An aspartate sits amid leucines and an isoleucine on a helical face of the target, a cold shock domain-containing protein from Actinomycetaceae. It puts a negative charge beside a hydrophobic patch bordered by arginines.

Target sequence: MPKGKVKFFDEKKGFGFIAGDDGQEVYLPETSVPLGVRLRAGTRVEYGIGDTRRGPAALQVTVIEKQKSLAAANRRSAEDMVPLIEDLIKILDHASTSLRRGRYPEGGARIAQALRALAEDFDVSSY

Starting minibinder: SKSLLEREGEARVASMNEREVLREERRLRRRLRAAVRRGDALESFETRVRLHPASVQLNAVRAAQ

Folding the sequences together gives this model.
């Protein structure tokens, strides 16, 4: 079956278009959208093509799910994050004491790596 | 985007089979308990970071069976 990307879908007007991987643009009627599915510009789809009086139109459209990124699949649970955050609070609290005295703490490289280590777990764009 | 700590942890376990990952996880848990006991927050943090990719690799190895 052909594959492509939704070029747009106007929910108010009930239609859109698919930009096929073969270079063909195909009319996408609302009736071809699966129940409970919301199609947006850029959604990857697999579809059939049927001939209508208005030209070719998409049939039996299904969403091709992308594999989750490795980062998203590997995100720590909230339960696992709690002790990491508690340790980080202790690390930062100790660092703050040194900084109040005008000095950076020993082990700055290790502190820097600790600050970087949880960035992806919090980064919403990774999910 | 990933820190060096995370990348090193992932690389260490990436080629491990189930037995090797379980041994590594056990080693890291012993290390973690020792760090927590002595209040070494940096060591316990670093060890917890390394435990995550070991768990991910274990799940991946088991899923492939």
């Amino acid at each position: 079956m052909p594959k492509g990307k939704v070029k747009f879908f106007d929910e108010k007007k009930g239609f859109g278009f698919i930009a096929g991987d073969d270079g063909q643009e195909v009319y996408l009627p609302e009736t071809s959208v699966p129940l409970g599915v919301r199609l947006r510009a850029g959604t990857r789809v697999e579809y059939g093509i049927g001939d209508t009086r208005r030209g070719p139109a998409a049939l039996q459209v299904t969403v091709i799910e992308k594999q989750k990124s490795l980062a998203a699949a590997n995100r720590r649970s909230a339960e696992d994050m709690v002790p990491l955050i508690e340790d980080l609070i202790k690390i930062l609290d100790h660092a703050s004491t040194s900084l109040r005295r005008g000095r950076y703490p020993e082990g700055g490289a290790r502190i820097a790596q600790a600050l970087r280590a949880l960035a992806e777990d919090f980064d919403v764009s990774s999910y | 985007s990933k820190s060096l700590l995370e990348r090193e942890g992932e690389a260490r376990v990436a080629s491990m089979n189930e037995r090797e990952v379980l041994r590594e996880e056990r080693r890291l848990r012993r290390r973690l308990r020792a760090a927590v006991r002595r209040g070494d927050a940096l060591e316990s943090f670093e060890t917890r970071v390394r435990l995550h990719p070991a768990s991910v690799q274990l799940n991946a190895v088991r899923a492939a069976q």

The binder's third helix lays F45 on the patch, while S44 and R48 meet the aspartate, target D87. Its first helix lies by target Q113 and A117. The binder has 65 residues, so every higher number here belongs to the target. All structures and effects on binding are computed estimates, not measurements.

Introduce S44N, F45V and V56T, and what you get is a steep decline in predicted binding. At the start, S44 hydrogen-bonds to target D87, V56 grazes N74, and F45 rests against L84, D87, L88, I91, A114, A117 and L118. The variant cannot be placed reliably. Valine may be too short to replace the ring, though the changes are not separated.

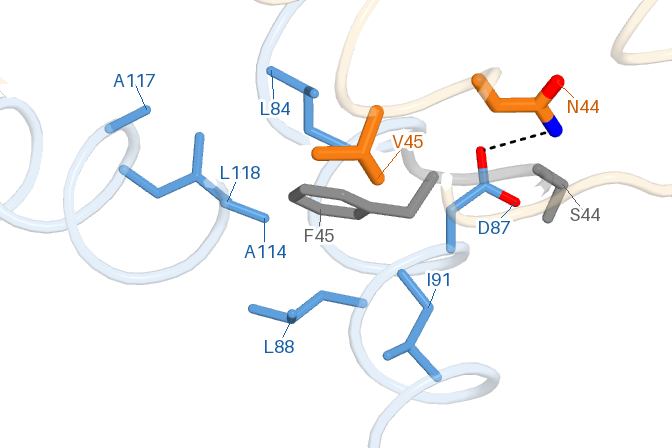
F45V and S44N near target L84, D87 and I91, with old side chains gray, new ones orange and target residues blue. In every panel, a dashed line is a polar contact in that particular model; the text counts only contacts that most of the models share.

Against the working design, still the starting sequence, L4H with F45Y and E46L likely loses heavily on binding. L4's backbone bonds to target Q113 and E46 forms a salt bridge with R110, but the variant has no dependable pose. Removing that charge and pushing a hydroxyl into the hydrophobic patch are both plausible costs.

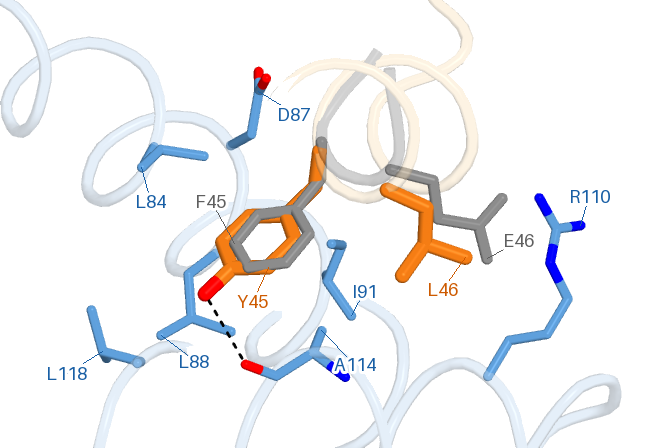
F45Y and E46L beside target L88, I91 and R110.

Checked in silico, L42F with F45L and R48F looks like a major downgrade. L42 normally contacts target I91, R110 and I111, while R48 lies along P83 and L84 and pairs with D87. The new contacts are uncertain, but these replacements alter hydrophobic shape and remove a charge, and either could spoil the fit.

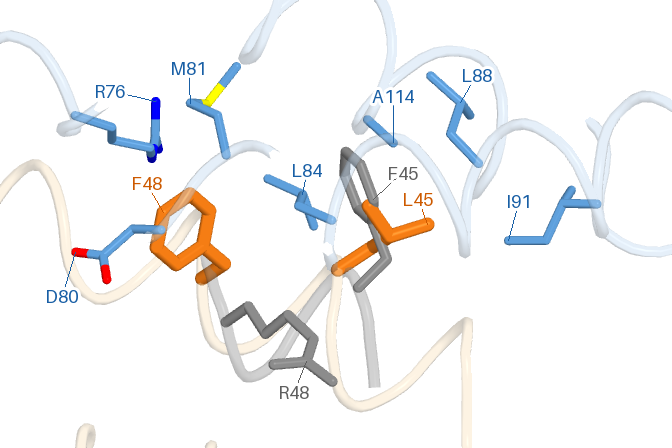
F45L and R48F among target R76, M81, L84 and L88.

The G9A and E25Q variant's affinity is estimated to be higher than that of the working design. Neither position holds a target contact before or after. Elsewhere, binder L5 gains a backbone hydrogen bond to Q113, E6 is no longer close to the like charge of D121, and L42 loses I111. Alanine may steady the first helix, although E25Q could contribute. Both changes are kept.

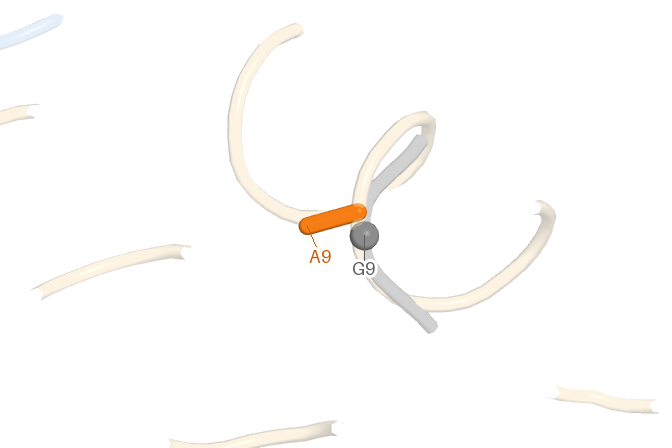
G9A, with no target residue close enough to draw.

With S55G, the binder likely ranks alongside the working design. Neither serine nor glycine makes a lasting target contact here, which fits the neutral result. The change is set aside.

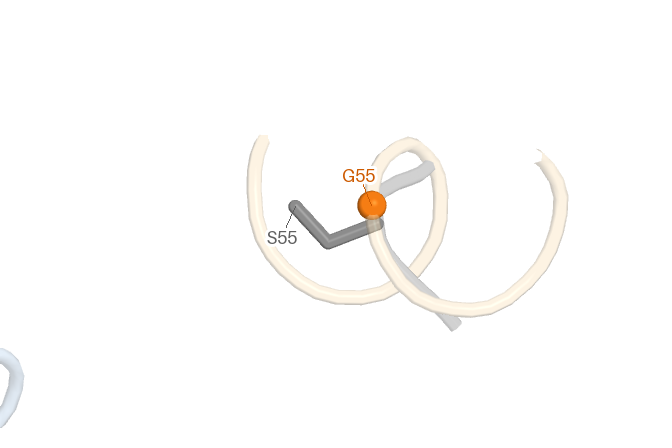
S55G, with no target residue within drawing range.

F45G appears to impair predicted binding severely. Glycine removes the ring that spans the patch around target L84, L88 and I91, and no convincing complex remains. As a lone change, it shows that the modelled interface depends on this residue, probably for hydrophobic burial and perhaps for helix stability too.

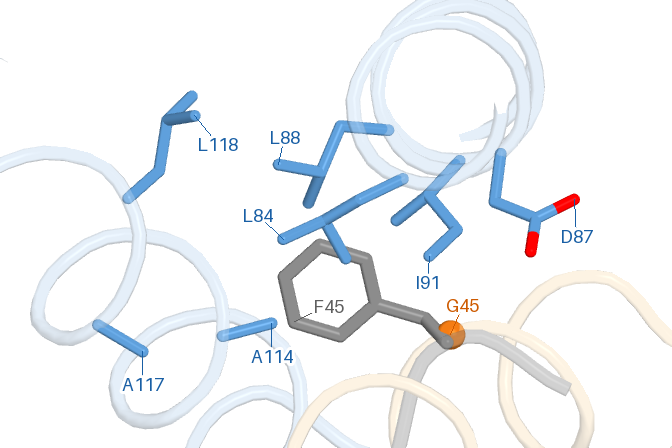
F45G facing target L84, L88, I91 and A114.

Introduce A41G and R48E, and predicted binding falls sharply. A41 touches target K90 and R48 bridges to D87, whereas the variant finds no reliable placement. Glutamate would set like charges together at D87, and glycine may loosen the helix.

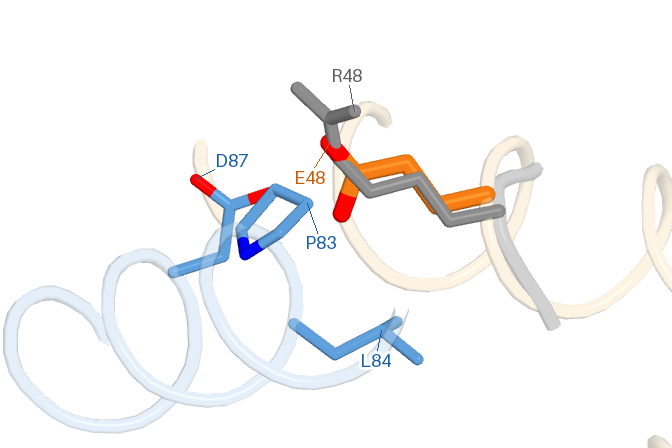
R48E beside target P83, L84 and D87.

Against the working design, S1A with S44G and R48L likely loses on binding by a wide margin. S1 only brushes target E120, but S44 and R48 both bond to D87. Neither replacement side chain can do so, which may be why the binder's position becomes uncertain.

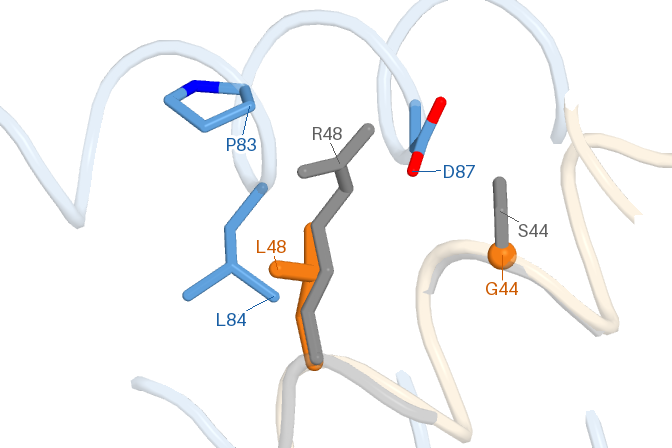
R48L and S44G, laid onto the earlier design's pose, near target P83, L84 and D87.

Checked computationally, L42I with F45N and E46V looks like a far poorer binder. The original residues supply packing at target I91, cover for the patch and a salt bridge to R110. No trustworthy pose shows what replaces them, though polar asparagine seems ill suited to a leucine-rich surface.

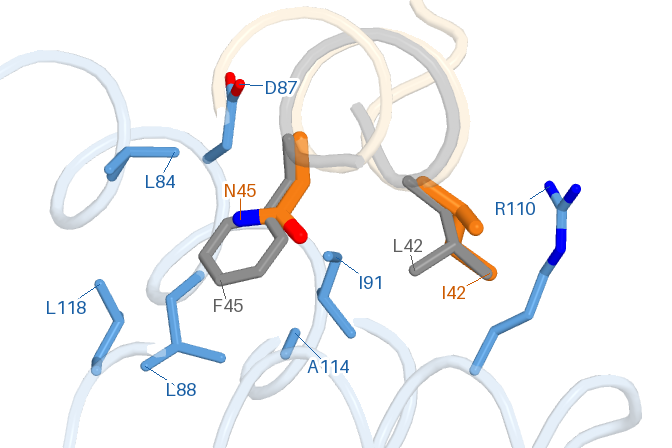
F45N and L42I near target L84, I91 and R110.

The F45M variant's affinity is estimated to be lower than that of the working design. Methionine keeps the backbone hydrogen bond to target D87 and much of the packing, but loses L84 and A117, the latter now met by binder V49. A flexible hydrophobic chain seems only a partial substitute for the flat ring.

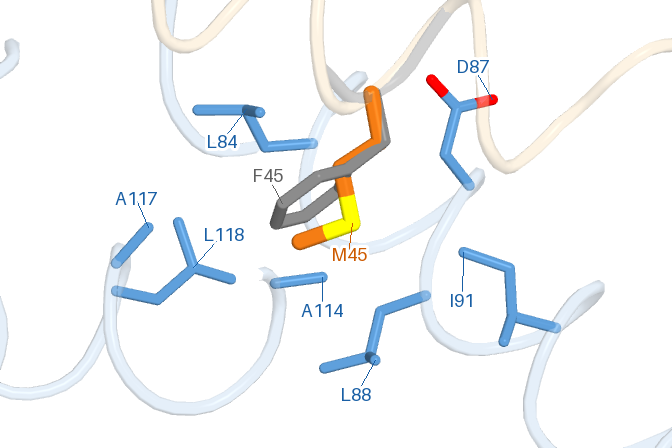
F45M among target L84, L88, A117 and L118.

With L42D, E43A and H52W, the binder likely ranks far below the working design. Aspartate scarcely reaches target I91 and R110, where leucine sat, and alanine gives up a salt bridge to R110. Tryptophan lies against N74, R75 and R76 without histidine's hydrogen bond to the N74 backbone. The binder's backbone bonds to Q113 and F45's contact with L88 also go, so the damage may have several sources.

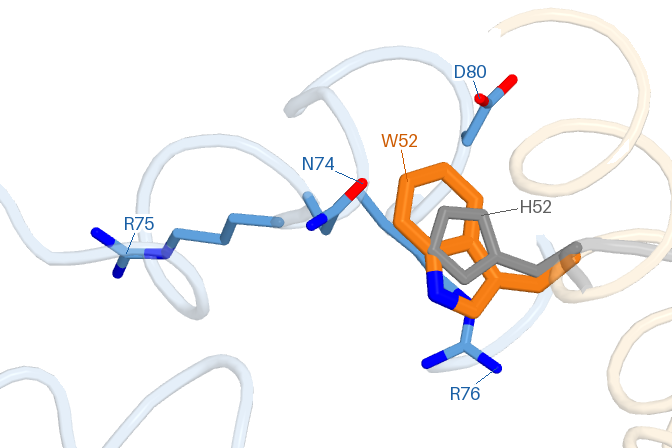
H52W beside target N74, R75 and R76.

E6T appears to improve predicted binding. Glutamate rests against target A117, which threonine only skims; binder S3 gains contact with A117 as F45 loses it. These shifts explain little, though removing a negative charge near acidic target E120 and D121 may help. The change joins the working design.

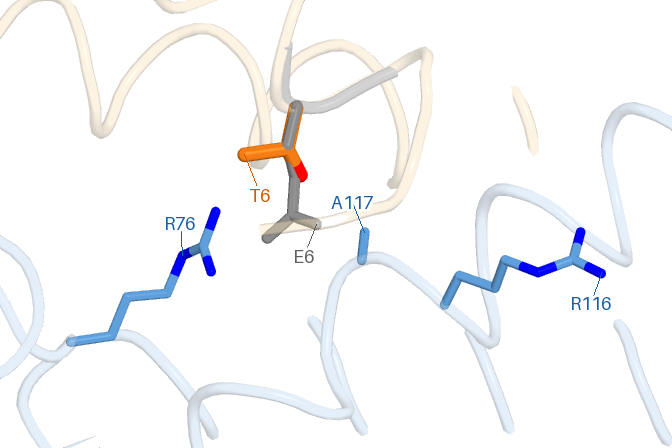
E6T near target R76, R116 and A117.

Introduce S15G, P53A and S55G, and what you get is an improvement in predicted binding. None of these positions steadily touches the target in either form. Binder L5 adds packing against Q113 and A41 against D87 and I91, while F45 loses I91. Replacing proline may regularize the third helix, but only S55G has been tried alone, without effect. All three carry forward.

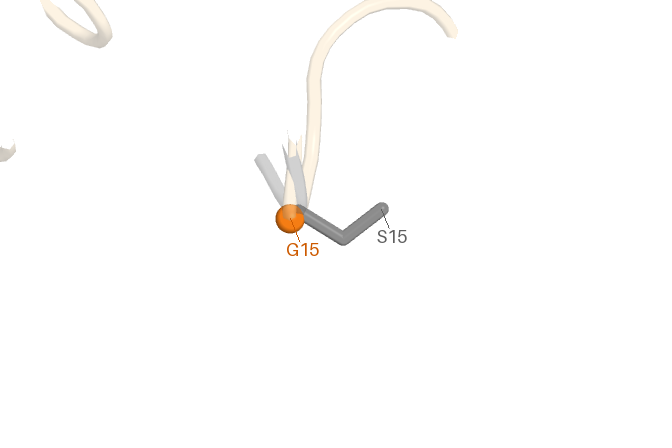
S15G, with no target residue near enough to show.

Against the working design, E46W with R48L likely loses badly on binding. The changes remove salt bridges to target R110 and D87, and the complex can no longer be modelled with confidence. Hydrophobic bulk apparently does not make up for the paired charges.

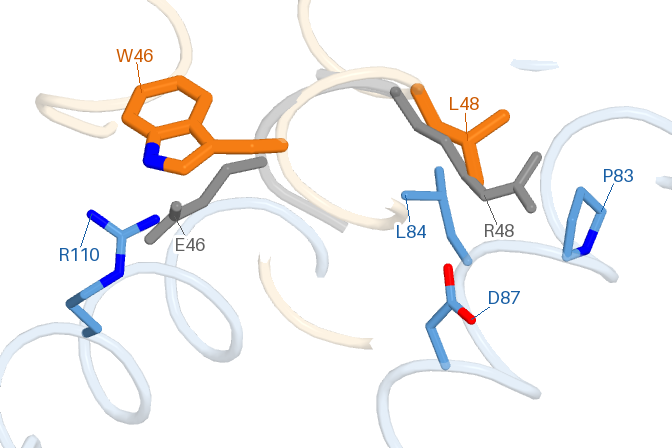
R48L and E46W near target L84, D87 and R110.

Checked in silico, A41E looks like a downgrade. Glutamate touches target D87, K90 and I91 just as alanine does, so the contacts alone do not explain it. It gains no salt bridge to K90, and its charge may be unwelcome beside D87.

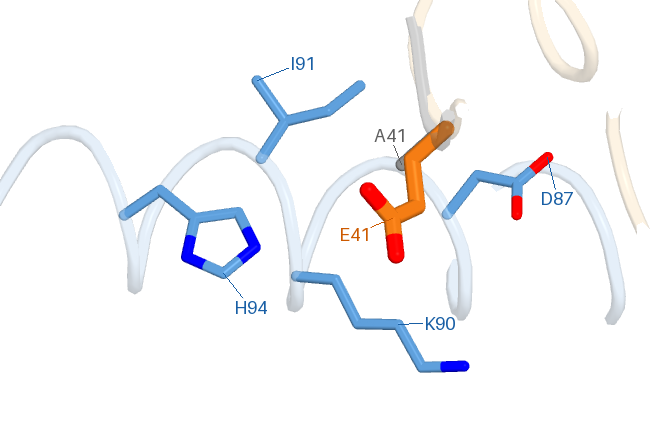
A41E beside target D87, K90 and I91.

The affinity of the K2H, R48I and V49Q variant is estimated to be far lower than that of the working design. Position 2 still just grazes target E120, and Q49 turns a faint contact with R76 into a hydrogen bond. Isoleucine keeps arginine's packing against P83 and L84 but lacks its salt bridge to D87, a plausible main cost. Binder A41 also loses I91, and L42 loses I111.

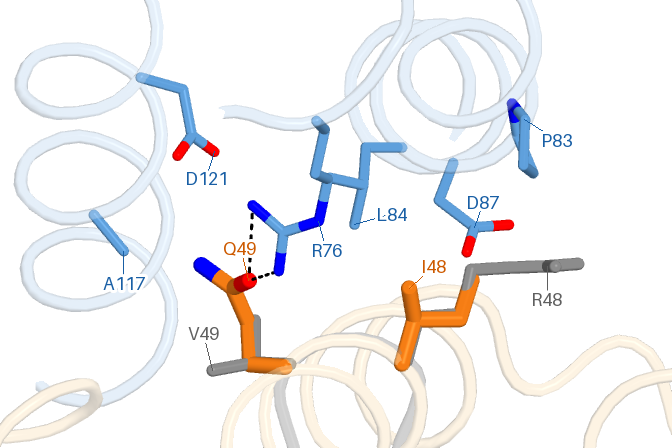
R48I and V49Q near target R76, P83, L84 and D87.

With L5I, R48K and V49S, the binder likely ranks below the working design. Lysine preserves both the packing and the salt bridge to target D87, perhaps explaining a milder loss than with other R48 replacements. S49 hydrogen-bonds to R76, while I5 reaches A114 but drops the backbone bond to Q113. Any of the changes could account for the decline.

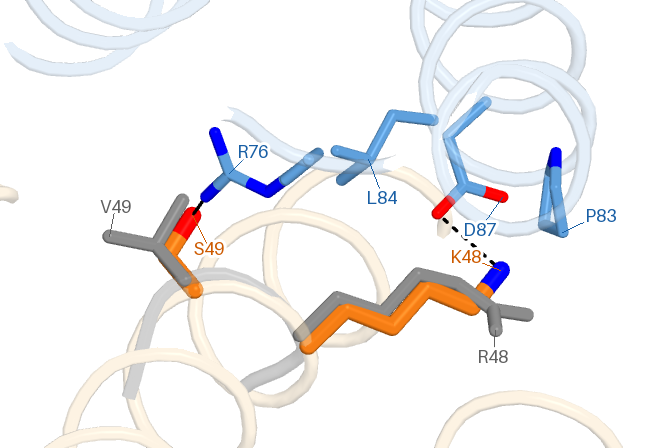
R48K and V49S near target R76, L84 and D87.

L4Y appears to have essentially no effect on predicted binding. Both residues hydrogen-bond to target Q113 through the backbone, which presumably makes the side chain less important. The working design keeps leucine.

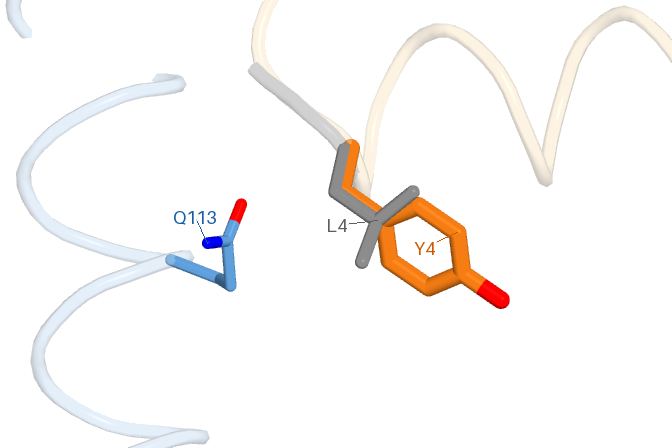
L4Y beside target Q113.

Introduce T6V, R12F and A53I, and predicted binding declines. In the working design, T6 now hydrogen-bonds to target E120; valine has no hydroxyl and leans on A117 instead. Positions 12 and 53 remain without steady target contacts. Binder S3 and L4 gain contacts with Q113 as L5 loses its own, and A41 leaves I91. The missing hydroxyl is a reasonable suspect, though it is not isolated.

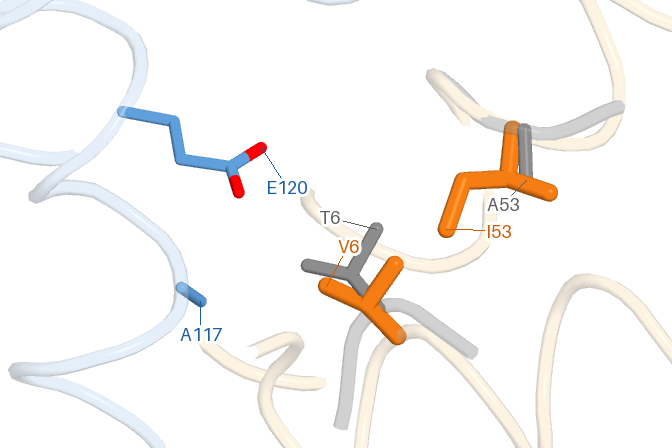
T6V and A53I, with target A117 and E120.

The best design overall carries E6T, G9A, S15G, E25Q, P53A and S55G. It is predicted to bind far better than the start, with a confidently modelled interface.

Final sequence: SKSLLTREAEARVAGMNEREVLREQRRLRRRLRAAVRRGDALESFETRVRLHAAGVQLNAVRAAQ

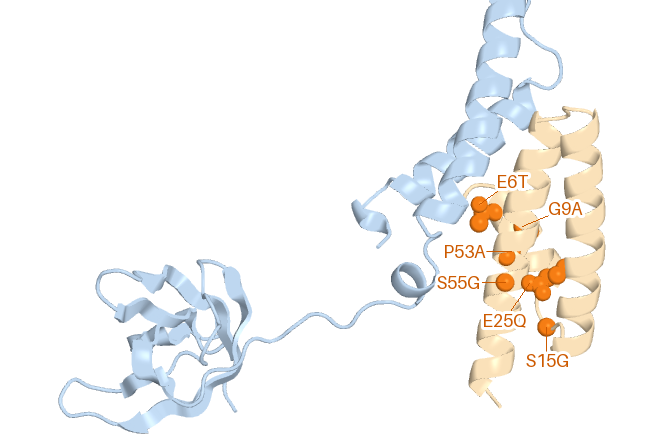
The final complex, with the target pale blue, the binder pale orange and side chains that differ from the start as orange spheres.

The predictions favor a binder that leaves the third helix's contact face intact. Position 45 wants phenylalanine against target L84, D87 and A114: methionine is poorer, glycine much poorer, and every combination replacing it fares badly. Position 48 wants a long, positive side chain, with arginine the best supported, to lie along P83 and L84 and pair with D87. Beside that aspartate, position 41 prefers alanine to glutamate. Evidence from combined changes also supports keeping S44 for D87, hydrophobic L42 for I91 and I111, acidic E43 and E46 for R110, and H52 for the N74 backbone.

On the first helix, the predictions favor backbone hydrogen bonds to target Q113 and a small hydroxyl-bearing residue at position 6 near E120. The computed gains come from that edge and from positions outside the interface, possibly through better-formed helices. The changes to avoid are those that shrink the ring at 45 or make it polar, bring an acid next to D87, or trade salt bridges for hydrophobic bulk.